# Editing an antibody Fv against cellulose synthase operon protein D

The target was cellulose synthase operon protein D from Enterobacteriaceae. Its site combined nonpolar side chains from helices and strands with loops that offered exposed backbone and charged groups.

Target sequence: MNDAQLLKYFQSQQTQPGWFSLLHIMIESMVANAGEEESRQFLVQMGDTLAGRFPLPVARTVGELETQINGRLAIFNWGYIDIEASETAMLIRHMALPVPGEEAQQASWNNAFSAVLEGVYARWIRDQGGKPHVSLWRESSPSTTVVHFRYQISR

Starting Fv: VH: QVQLVQSGAEVKKPGASVKVSCKASGYTFTDRNMHWVRQAPGQGLEWIGYIDRHDGKAYYNQKFKNRVTMTRDTSTSTAYMELSRLRSEDTAVYYCARQTSTLFPNGGELDIWGQGTTLTVSS VL: DIQMTQSPSSLSASVGDRVTITCKASQSITSGSKKFLNWYQQKPGKAPKLLIYAASYLESGVPSRFSGSGSGTDFTLTISPVQAEDFATYYCQQEYSKPLTFGAGTKLELK

Modelled complex:
Amino acid sequence: MNDAQLLKYFQSQQTQPGWFSLLHIMIESMVANAGEEESRQFLVQMGDTLAGRFPLPVARTVGELETQINGRLAIFNWGYIDIEASETAMLIRHMALPVPGEEAQQASWNNAFSAVLEGVYARWIRDQGGKPHVSLWRESSPSTTVVHFRYQISR
Amino acid sequence: QVQLVQSGAEVKKPGASVKVSCKASGYTFTDRNMHWVRQAPGQGLEWIGYIDRHDGKAYYNQKFKNRVTMTRDTSTSTAYMELSRLRSEDTAVYYCARQTSTLFPNGGELDIWGQGTTLTVSS
Amino acid sequence: DIQMTQSPSSLSASVGDRVTITCKASQSITSGSKKFLNWYQQKPGKAPKLLIYAASYLESGVPSRFSGSGSGTDFTLTISPVQAEDFATYYCQQEYSKPLTFGAGTKLELK
């Protein structure tokens, strides 16, 4: 089995055919009816709600926060992250995102799922003691399976 | 292991100044904020301020802002607190205490404390 | 400034007893799921020792007979069963906003 075949095998383990297909149709219908920006705002709110239902234990360090987030993501089978922190920001790099097998659907899925994750991470960080007036946003999407988020640390 | 060792007891007259030192060991001094807390005889704990770990800037309880100066020397892993224009009500034990959390700069849980420096202000 | 009110100011107990100490903040010190309340133990002539952080998390090395609970403005420290080494003064402390403020303390004495 070559590396490309192995990669496709692992990607297929993240996307259960019935549930994933239904979720995709729901997202496409939402965008068709409400438009992309309003759908994004709603998806961010859904991520916030999801994070509230799966709260993290208190973290004292960036490494502890990283470990706790990865614990939740592993249960969800949503890939994994690392956090690069400085005195002014946290950069959250999310890797191995679940993607649909149909290549034509991957970009719309990535946009929608990134919006959900934006809400998830904003809520989890706020619950750890981050200031509510500080925002978290998607900074870049280097690939269909990788997205970067930035949280600006305020004083 | 992790330890904060403070300078010895001081006796001062009203109007004088005092400078208390706090030497850290067993950890990287600039990884954690350093706080100062005092306790008057028979009384509770009163927060004085802290030094930010990354730039060494001090932030003070407004009660003390015009009389307290906090500094540090990263080459000796030592924090300092100087209190000026001393009054008899400044008689207290003064503690340095290390902040536990490094996730956000605004934390205030204090895991390691110095042994305390007794200050007596009397005429 | 956030006022922290502890009760009782003193308390007598025997070894083996269950003891509850309360701490009330003048405003909520909870934001999201984070509870900005710490508990310290202080023995005579010694520096305070951190027992509990974030209202309910035990500091490393602290025995499980100590527990904390609460949210919003109302918090409790429970010691069960009390041991001989637990006779000390206990302080709550908020870290929700600066200045950091402490309760006046609760002295736990041997009956």
């Amino acid at each position: 089995m070559n590396d490309a075949q192995l990669l496709k095998y692992f990607q297929s383990q993240q996307t259960q055919p019935g549930w994933f297909s239904l979720l995709h149709i729901m997202i496409e219908s939402m965008v068709a009816n409400a438009g992309e920006e309003e759908s994004r705002q709603f998806l961010v709110q859904m991520g916030d709600t999801l994070a509230g239902r799966f709260p993290l234990p208190v973290a004292r360090t960036v490494g502890e926060l990283e470990t706790q987030i990865n614990g939740r993501l592993a249960i969800f089978n949503w890939g994994y992250i690392d956090i690069e922190a400085s005195e002014t920001a946290m950069l959250i790099r999310h890797m191995a995102l679940p993607v649909p097998g149909e290549e034509a659907q991957q970009a719309s899925w990535n946009n929608a799922f990134s919006a959900v994750l934006e809400g998830v991470y904003a809520r989890w960080i706020r619950d750890q003691g981050g200031k509510p007036h500080v925002s978290l946003w998607r900074e870049s999407s280097p690939s269909t399976t990788v997205v970067h988020f930035r949280y600006q640390i305020s004083r | 292991q992790v330890q904060l060792v403070q300078s010895g007891a001081e006796v001062k007259k009203p109007g004088a100044s005092v400078k208390v030192s706090c030497k850290a060991s067993g950890y990287t001094f600039t990884d954690r904020n350093m706080h100062w807390v005092r306790q008057a005889p028979g009384q509770g704990l009163e927060w004085i301020g802290y030094i930010d770990r990354h730039d060494g800037k001090a932030y003070y309880n407004q009660k003390f802002k015009n009389r307290v100066t906090m500094t540090r020397d990263t080459s000796t892993s030592t924090a300092y607190m100087e209190l000026s224009r001393l009054r008899s009500e400044d008689t207290a034990v003064y503690y340095c205490a290390r902040q536990t959390s490094t996730l956000f700069p605004n934390g205030g849980e204090l895991d390691i404390w110095g042994q305390g420096t007794t200050l007596t202000v009397s005429s | 400034d956030i006022q922290m009110t502890q009760s009782p100011s003193s308390l007598s107990a025997s070894v083996g007893d269950r003891v509850t100490i309360t701490c009330k903040a003048s405003q909520s010190i909870t934001s999201g799921s984070k509870k900005f309340l710490n508990w310290y133990q202080q023995k005579p002539g010694k520096a305070p020792k951190l027992l509990i952080y974030a209202a309910s998390y035990l500091e490393s090395g602290v025995p499980s007979r100590f527990s904390g609970s609460g949210s919003g403005t109302d918090f409790t420290l429970t010691i069960s069963p009390v041991q001989a080494e637990d006779f000390a003064t206990y302080y709550c402390q908020q870290e929700y906003s600066k200045p950091l403020t402490f309760g006046a303390g609760t002295k736990l004495e041997l009956k």

All structures and binding outcomes described here were computed, not measured. Numbering is sequential along each chain and follows no antibody scheme. Binder residues are labelled VH or VL, and unlabelled residues belong to the target. Each variant was made from, and compared with, the best design so far, called the template.

## 1. VH F104L

VH Phe104, in CDR-H3, lay in a pocket formed by Met90, Ile125, Gln128, Gly129, Gly130 and Tyr151. Leucine there was predicted to destabilize the complex greatly. No reliable pose emerged, perhaps because a smaller aliphatic side chain could not fill the space left by the ring.

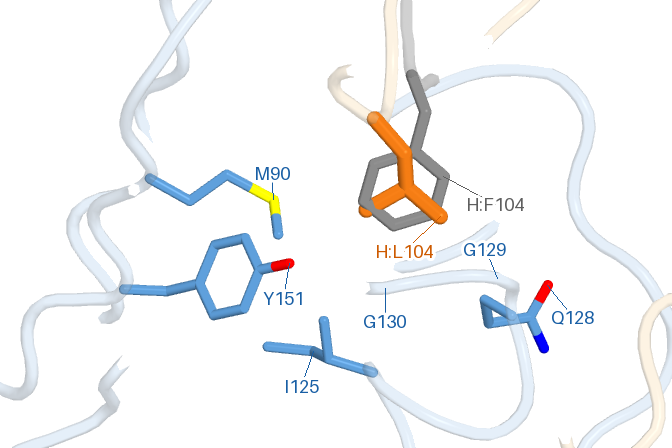
VH F104L beside Met90, Ile125 and Tyr151, with the old side chain gray, the new one orange and target residues blue. These views use one predicted model apiece and draw its polar contacts as dashes; the description keeps to bonds found in a majority of the models.

## 2. VL A54R

VL Ala54, in CDR-L2, only grazed Val58. The arginine variant came out far behind in the prediction and could not be placed with confidence. A long cation may have been crowded here, or repelled by Arg60.

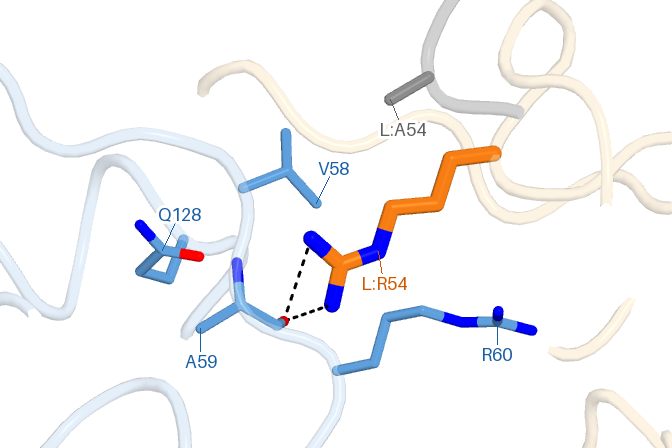
VL A54R with Val58, Ala59, Arg60 and Gln128.

## 3. VL Y53K

The framework residue VL Tyr53 rested against Arg60. The calculation strongly disfavored lysine and left the binding geometry uncertain. An aromatic ring suits the flat, charged end of arginine, so the edit probably exchanged useful packing for repulsion.

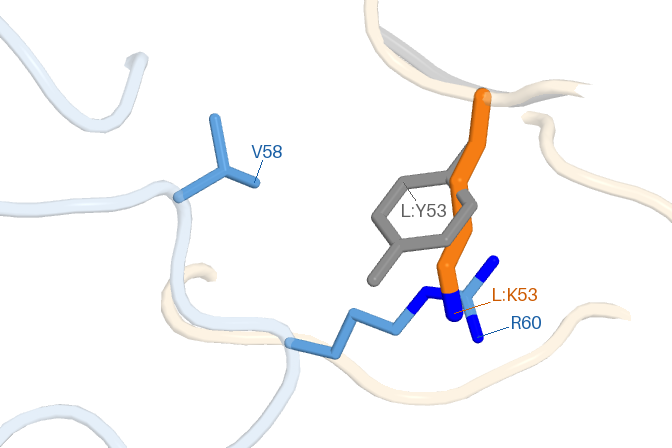
VL Y53K laid onto the template's pose, near Val58 and Arg60.

## 4. VH S101W, VH F104I and VL Y57M

VH Ser101 hydrogen-bonded to the Arg60 backbone, VH Phe104 occupied the pocket, and VL Tyr57 lay against Val58 and bonded to its backbone. This variant was predicted to bind far worse, with no dependable pose. Removing two bonding hydroxyls and the pocket's ring offered several possible causes, none separable here.

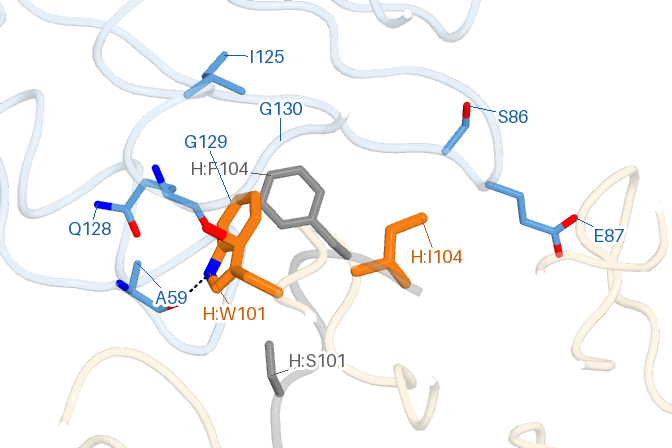
VH F104I and VH S101W with Ala59, Glu87, Ile125 and Gln128.

## 5. VH F104W

VH Phe104 touched the pocket walls, including Met90 and Tyr151, but its ring had no hydrogen-bond donor. Tryptophan was predicted to stabilize the complex greatly, and this variant became the template.

The indole kept the same neighbours and added a hydrogen bond to the Gln128 backbone, while VH Arg53 gained a salt bridge with Glu87. A broad ring bearing an NH probably suited a pocket lined by both nonpolar side chains and backbone.

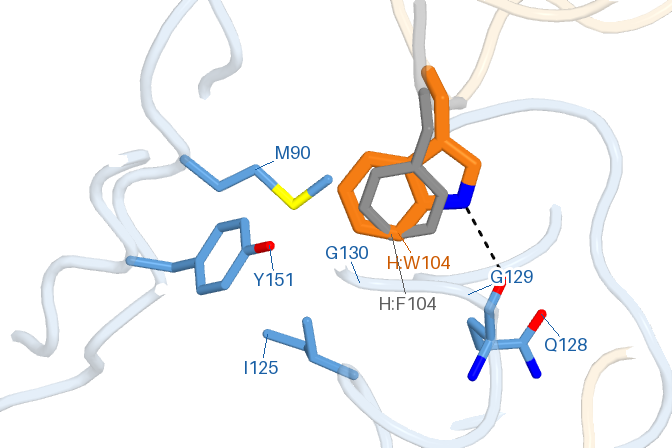
VH F104W among Met90, Ile125, Gln128 and Tyr151.

## 6. VH D52L, VH P105L and VL Y53F

In the new template, VH Asp52 of CDR-H2 sat near the like-charged Glu87, VH Pro105 brushed that residue, and VL Tyr53 leaned on Arg60. The combination fell far behind in the prediction.

VH Leu52 found no steady partner, while the other two positions kept their contacts. The contacts did not explain so large a loss, although replacing proline may have loosened CDR-H3.

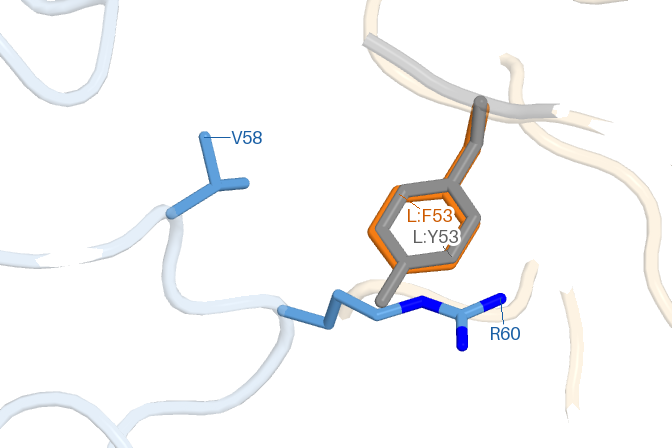
VL Y53F beside Val58 and Arg60.

## 7. VH D52K, VH W104F and VL G32R

VH Asp52 lay near Glu87, VH Trp104 filled the pocket, and VL Gly32 of CDR-L1 skimmed Arg126 and Asp127. The edits were heavily disfavored by the calculation, which gave no trustworthy pose. Losing the indole's hydrogen bond may have contributed, as may fitting two long cations where short residues had been.

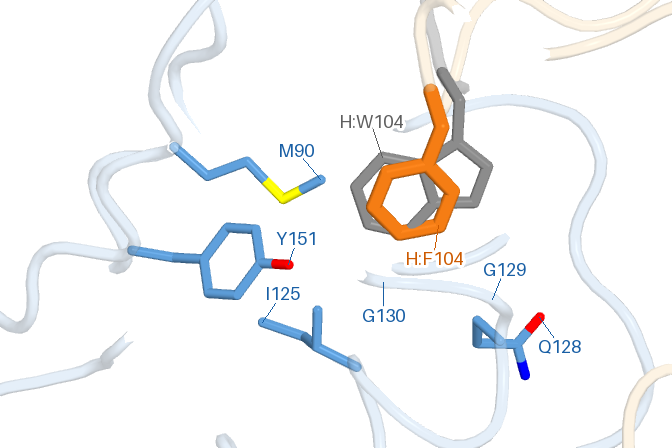
VH W104F with Met90, Ile125, Gln128 and Tyr151.

## 8. VL K34Y

VL Lys34 shared a backbone hydrogen bond with Asp127 and lay against Gln128 and Gly129. Tyrosine came out about level in the prediction, so the template was retained.

VL Tyr34 touched those residues and Val58 but lacked the backbone bond. VL Ser33 gained a hydrogen bond to Asp127, whereas VH His54 lost one to Glu87 and CDR-H3 lost some packing against Ala59 and Arg60. The gains and losses apparently cancelled.

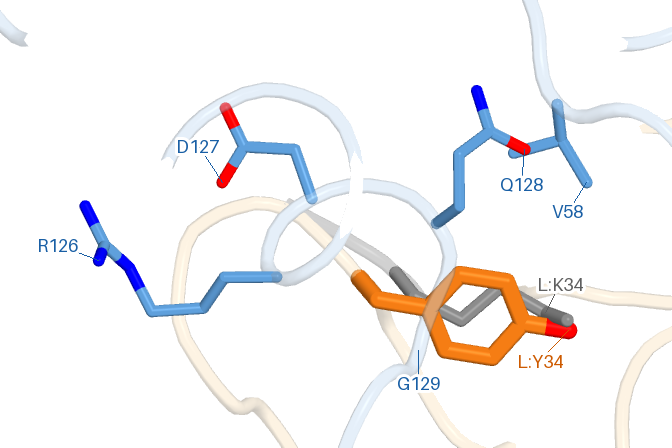
VL K34Y with Val58, Asp127, Gln128 and Gly129.

## 9. VH H54Y, VH E109Q and VL Y53D

VH His54 hydrogen-bonded to Glu87, while Arg60 was held by a salt bridge from VH Glu109 and by the ring of VL Tyr53. Predicted binding was much worse, and no convincing arrangement was found. Removing two of Arg60's partners at once was a plausible cause, though the histidine edit could also have mattered.

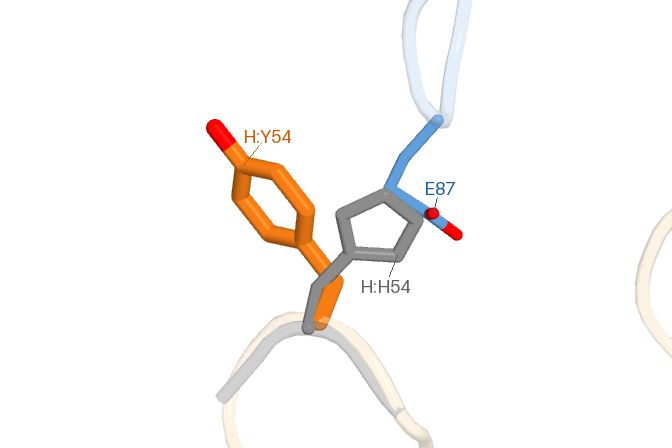
VH H54Y near Glu87, laid onto the template's pose.

## 10. VH W104L, VH E109Y and VL S33D

VH Trp104 sat in the pocket, VH Glu109 paired with Arg60, and VL Ser33 hydrogen-bonded with Asp127. Together the edits were predicted to destabilize the complex severely, leaving its geometry unresolved. Leucine in the pocket had already fared poorly alone, and removing the salt bridge while placing an acid beside Asp127 probably added to the cost.

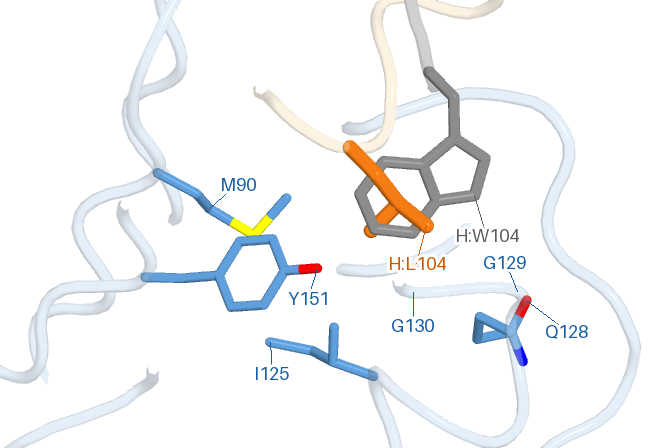
VH W104L among Met90, Ile125, Gln128 and Tyr151.

## 11. VH E109D

VH Glu109, in CDR-H3, formed a salt bridge with Arg60. Aspartate, one methylene shorter, came out ahead in the prediction and was carried forward.

The bridge persisted, although VH Arg53 lost its own with Glu87 and VH Ser101 no longer packed against Arg60. These contacts did not account for the gain; possibly the shorter acid gave up less freedom on pairing.

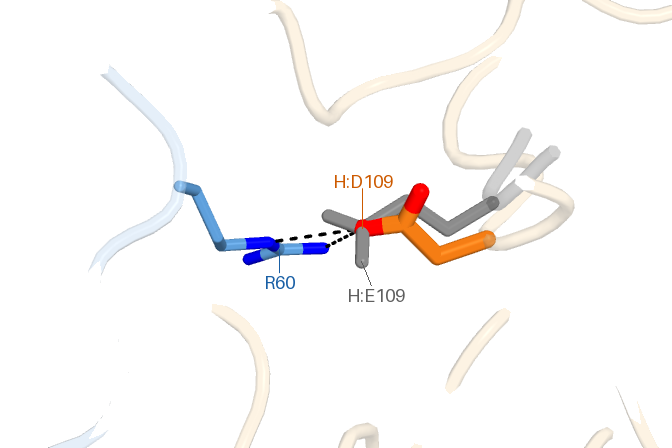
VH E109D beside Arg60.

## 12. VH L103I, VL S33D and VL K34Y

VH Leu103 nestled among Ala59, Thr61, Val62, Leu65 and Met90 and bonded backbone to backbone with Arg60. VL Ser33 and VL Lys34 both bonded to the Asp127 backbone. The calculation strongly disfavored this variant.

VH Ile103 lost the backbone bond and the Met90 contact, perhaps because isoleucine branches closer to the main chain. Both bonds to Asp127 disappeared, VL Asp33 faced that residue's like charge, and VH Asp52 lost a salt bridge with Arg155. Any of these could have contributed.

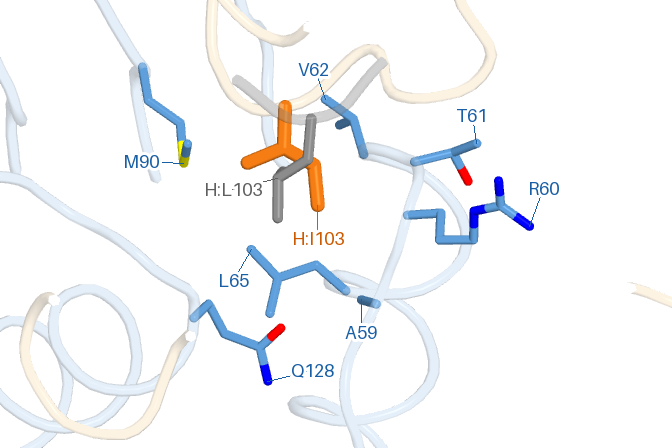
VH L103I with Arg60, Val62, Leu65 and Met90.

## 13. VH D52S, VH N106G and VL E59D

VH Asp52 and VL Glu59 formed salt bridges with Arg155 and Arg60, respectively, and VH Asn106 just reached Lys131 and Arg155. The variant was predicted to bind much worse.

VH Ser52 hydrogen-bonded to Glu87 instead, and VH Gly106 made no lasting contact. VL Asp59 kept its bridge, but VL Tyr57 lost its bond to the Val58 backbone. The lost polar contacts and a more flexible CDR-H3 may have shared responsibility.

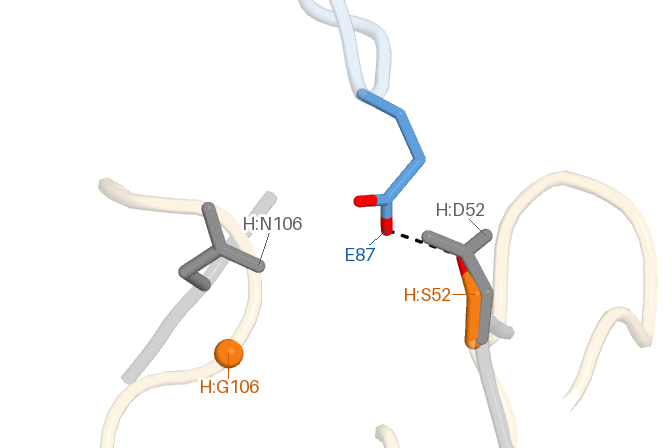
VH D52S and VH N106G with Glu87, the template laid onto the variant's pose.

## 14. VH S101A

VH Ser101 hydrogen-bonded to the Arg60 backbone through its hydroxyl, the only group this edit removed. Alanine came out far behind in the prediction, without a well-defined pose. That small polar contact therefore seemed important for seating CDR-H3 against the target loop.

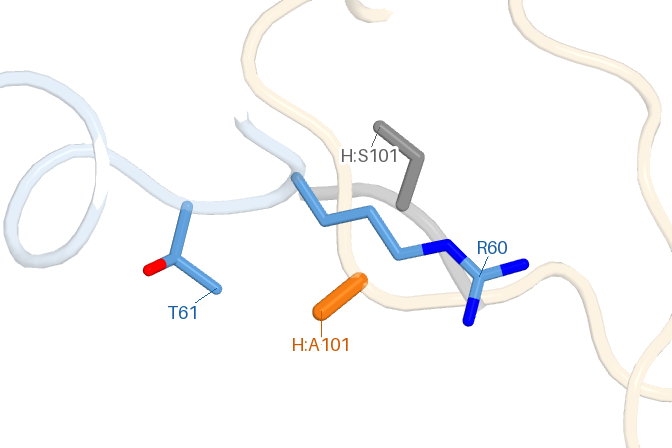
VH S101A beside Arg60 and Thr61.

## 15. VH N106Y, VH D109E and VL Y53R

VH Asn106 lightly touched Lys131 and Arg155, VH Asp109 paired with Arg60, and VL Tyr53 lay against the same arginine. The edits were predicted to destabilize the complex sharply, and no reliable contacts could be read. One edit undid variant 11, and another put a cation beside Arg60, probably repeating the repulsion inferred in variant 3. The new tyrosine's share was unknown.

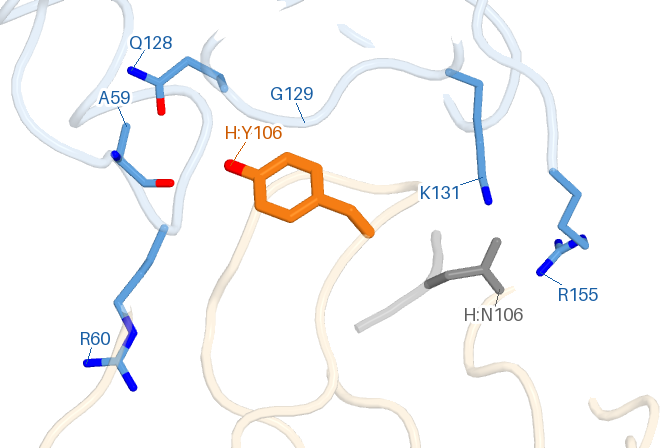
VH N106Y laid onto the template's pose, with Arg60, Lys131 and Arg155.

## 16. VH T100G, VH W104F and VH N106D

VH Thr100 rested on Arg60, VH Trp104 filled the pocket and bonded to the Gln128 backbone, and VH Asn106 grazed Lys131 and Arg155. The calculation favored this variant, and all three edits entered the template.

VH Asp106 formed a salt bridge with Lys131, and VH Arg53 regained its bridge with Glu87. VH Gly100 scarcely reached Arg60, but VH Ser101 packed there again and VH Leu103 now met Gln128. VH Phe104 stayed in the pocket without the hydrogen bond or the Tyr151 and Ile153 contacts. The new charge pairs may have outweighed those losses, but no edit could be credited alone.

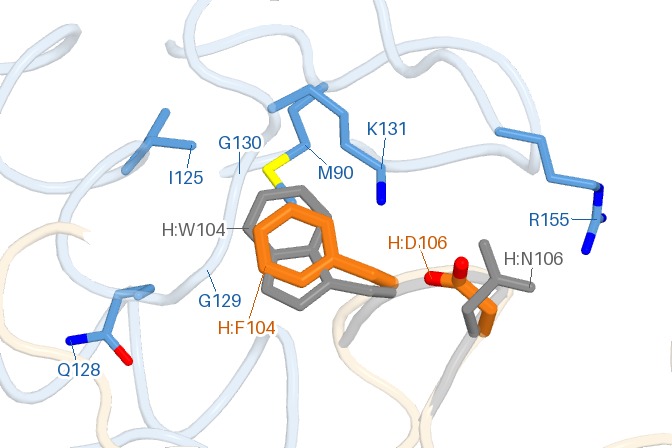
VH W104F and VH N106D with Met90, Gln128, Lys131 and Arg155.

## 17. VH D52E, VH F104Y and VL S33D

VH Asp52 paired with Arg155 close to Glu87, VH Phe104 reached Met90 and Ile125, and VL Ser33 hydrogen-bonded with Asp127. This combination was predicted to bind far worse.

VH Glu52 lost the bridge but stayed near Glu87, and VL Asp33 traded hydrogen bonds for a like-charge encounter with Asp127. VH Tyr104 bonded to the Ile125 backbone but no longer packed against Met90, Ile125 or Gly130. The new bond probably could not offset the repulsion and poorer packing.

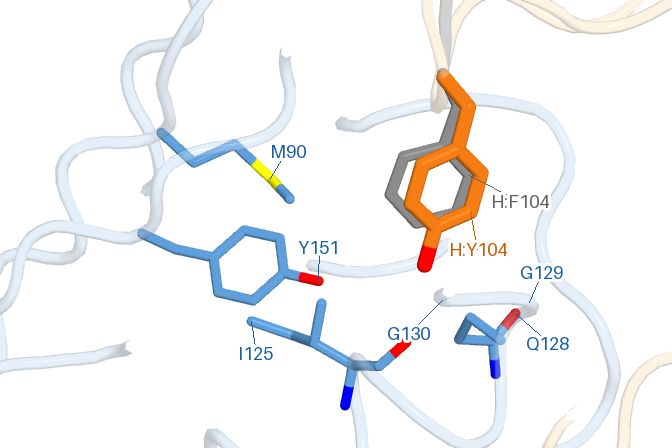
VH F104Y among Met90, Ile125, Gln128 and Gly129.

## What the target favored in a binder

Variant 16 was the best design overall and was predicted to bind far better than the start. It differed by VH T100G, N106D and E109D, with VH position 104 back at phenylalanine.

Final Fv: VH: QVQLVQSGAEVKKPGASVKVSCKASGYTFTDRNMHWVRQAPGQGLEWIGYIDRHDGKAYYNQKFKNRVTMTRDTSTSTAYMELSRLRSEDTAVYYCARQGSTLFPDGGDLDIWGQGTTLTVSS VL: DIQMTQSPSSLSASVGDRVTITCKASQSITSGSKKFLNWYQQKPGKAPKLLIYAASYLESGVPSRFSGSGSGTDFTLTISPVQAEDFATYYCQQEYSKPLTFGAGTKLELK

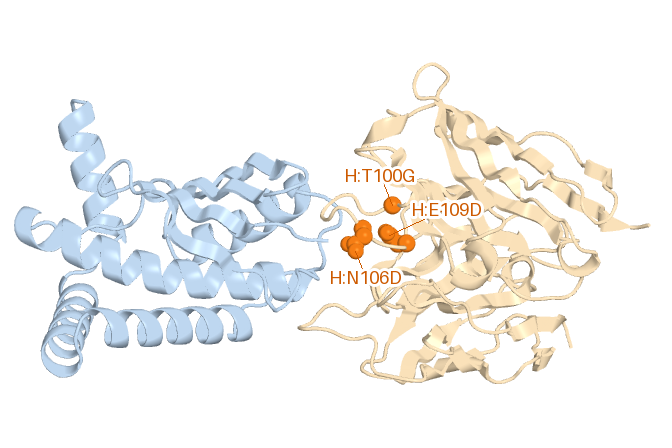
The final complex, with the target pale blue, the binder pale orange and side chains that differ from the start as orange spheres.

The predictions favored a nonpolar CDR-H3 tip, with VH Leu103 against Val62, Leu65 and Met90 and an aromatic ring at VH position 104. Tryptophan beat phenylalanine in the only direct comparison, although the best design carried phenylalanine. Leucine was disfavored there, as were combinations containing isoleucine or tyrosine.

Arg60 was the other centre of the modelled interface. Its backbone bonded to the VH Ser101 hydroxyl and the main chain of VH Thr102 and VH Leu103. Its side chain met VL Tyr53, VL Glu59 and an acid at VH position 109, preferably aspartate. Farther out, the favored design matched charges: VH Asp52 with Arg155, VH Arg53 with Glu87, and VH Asp106 with Lys131. VL Ser33 and VL Lys34 held Asp127, and VL Tyr57 held Val58.

The calculations argued against removing the VH Ser101 hydroxyl or placing cations at VL positions 53 and 54. Replacing VH Asp52 and putting an acid at VL position 33 also appeared unfavorable, though both were tested only alongside other edits.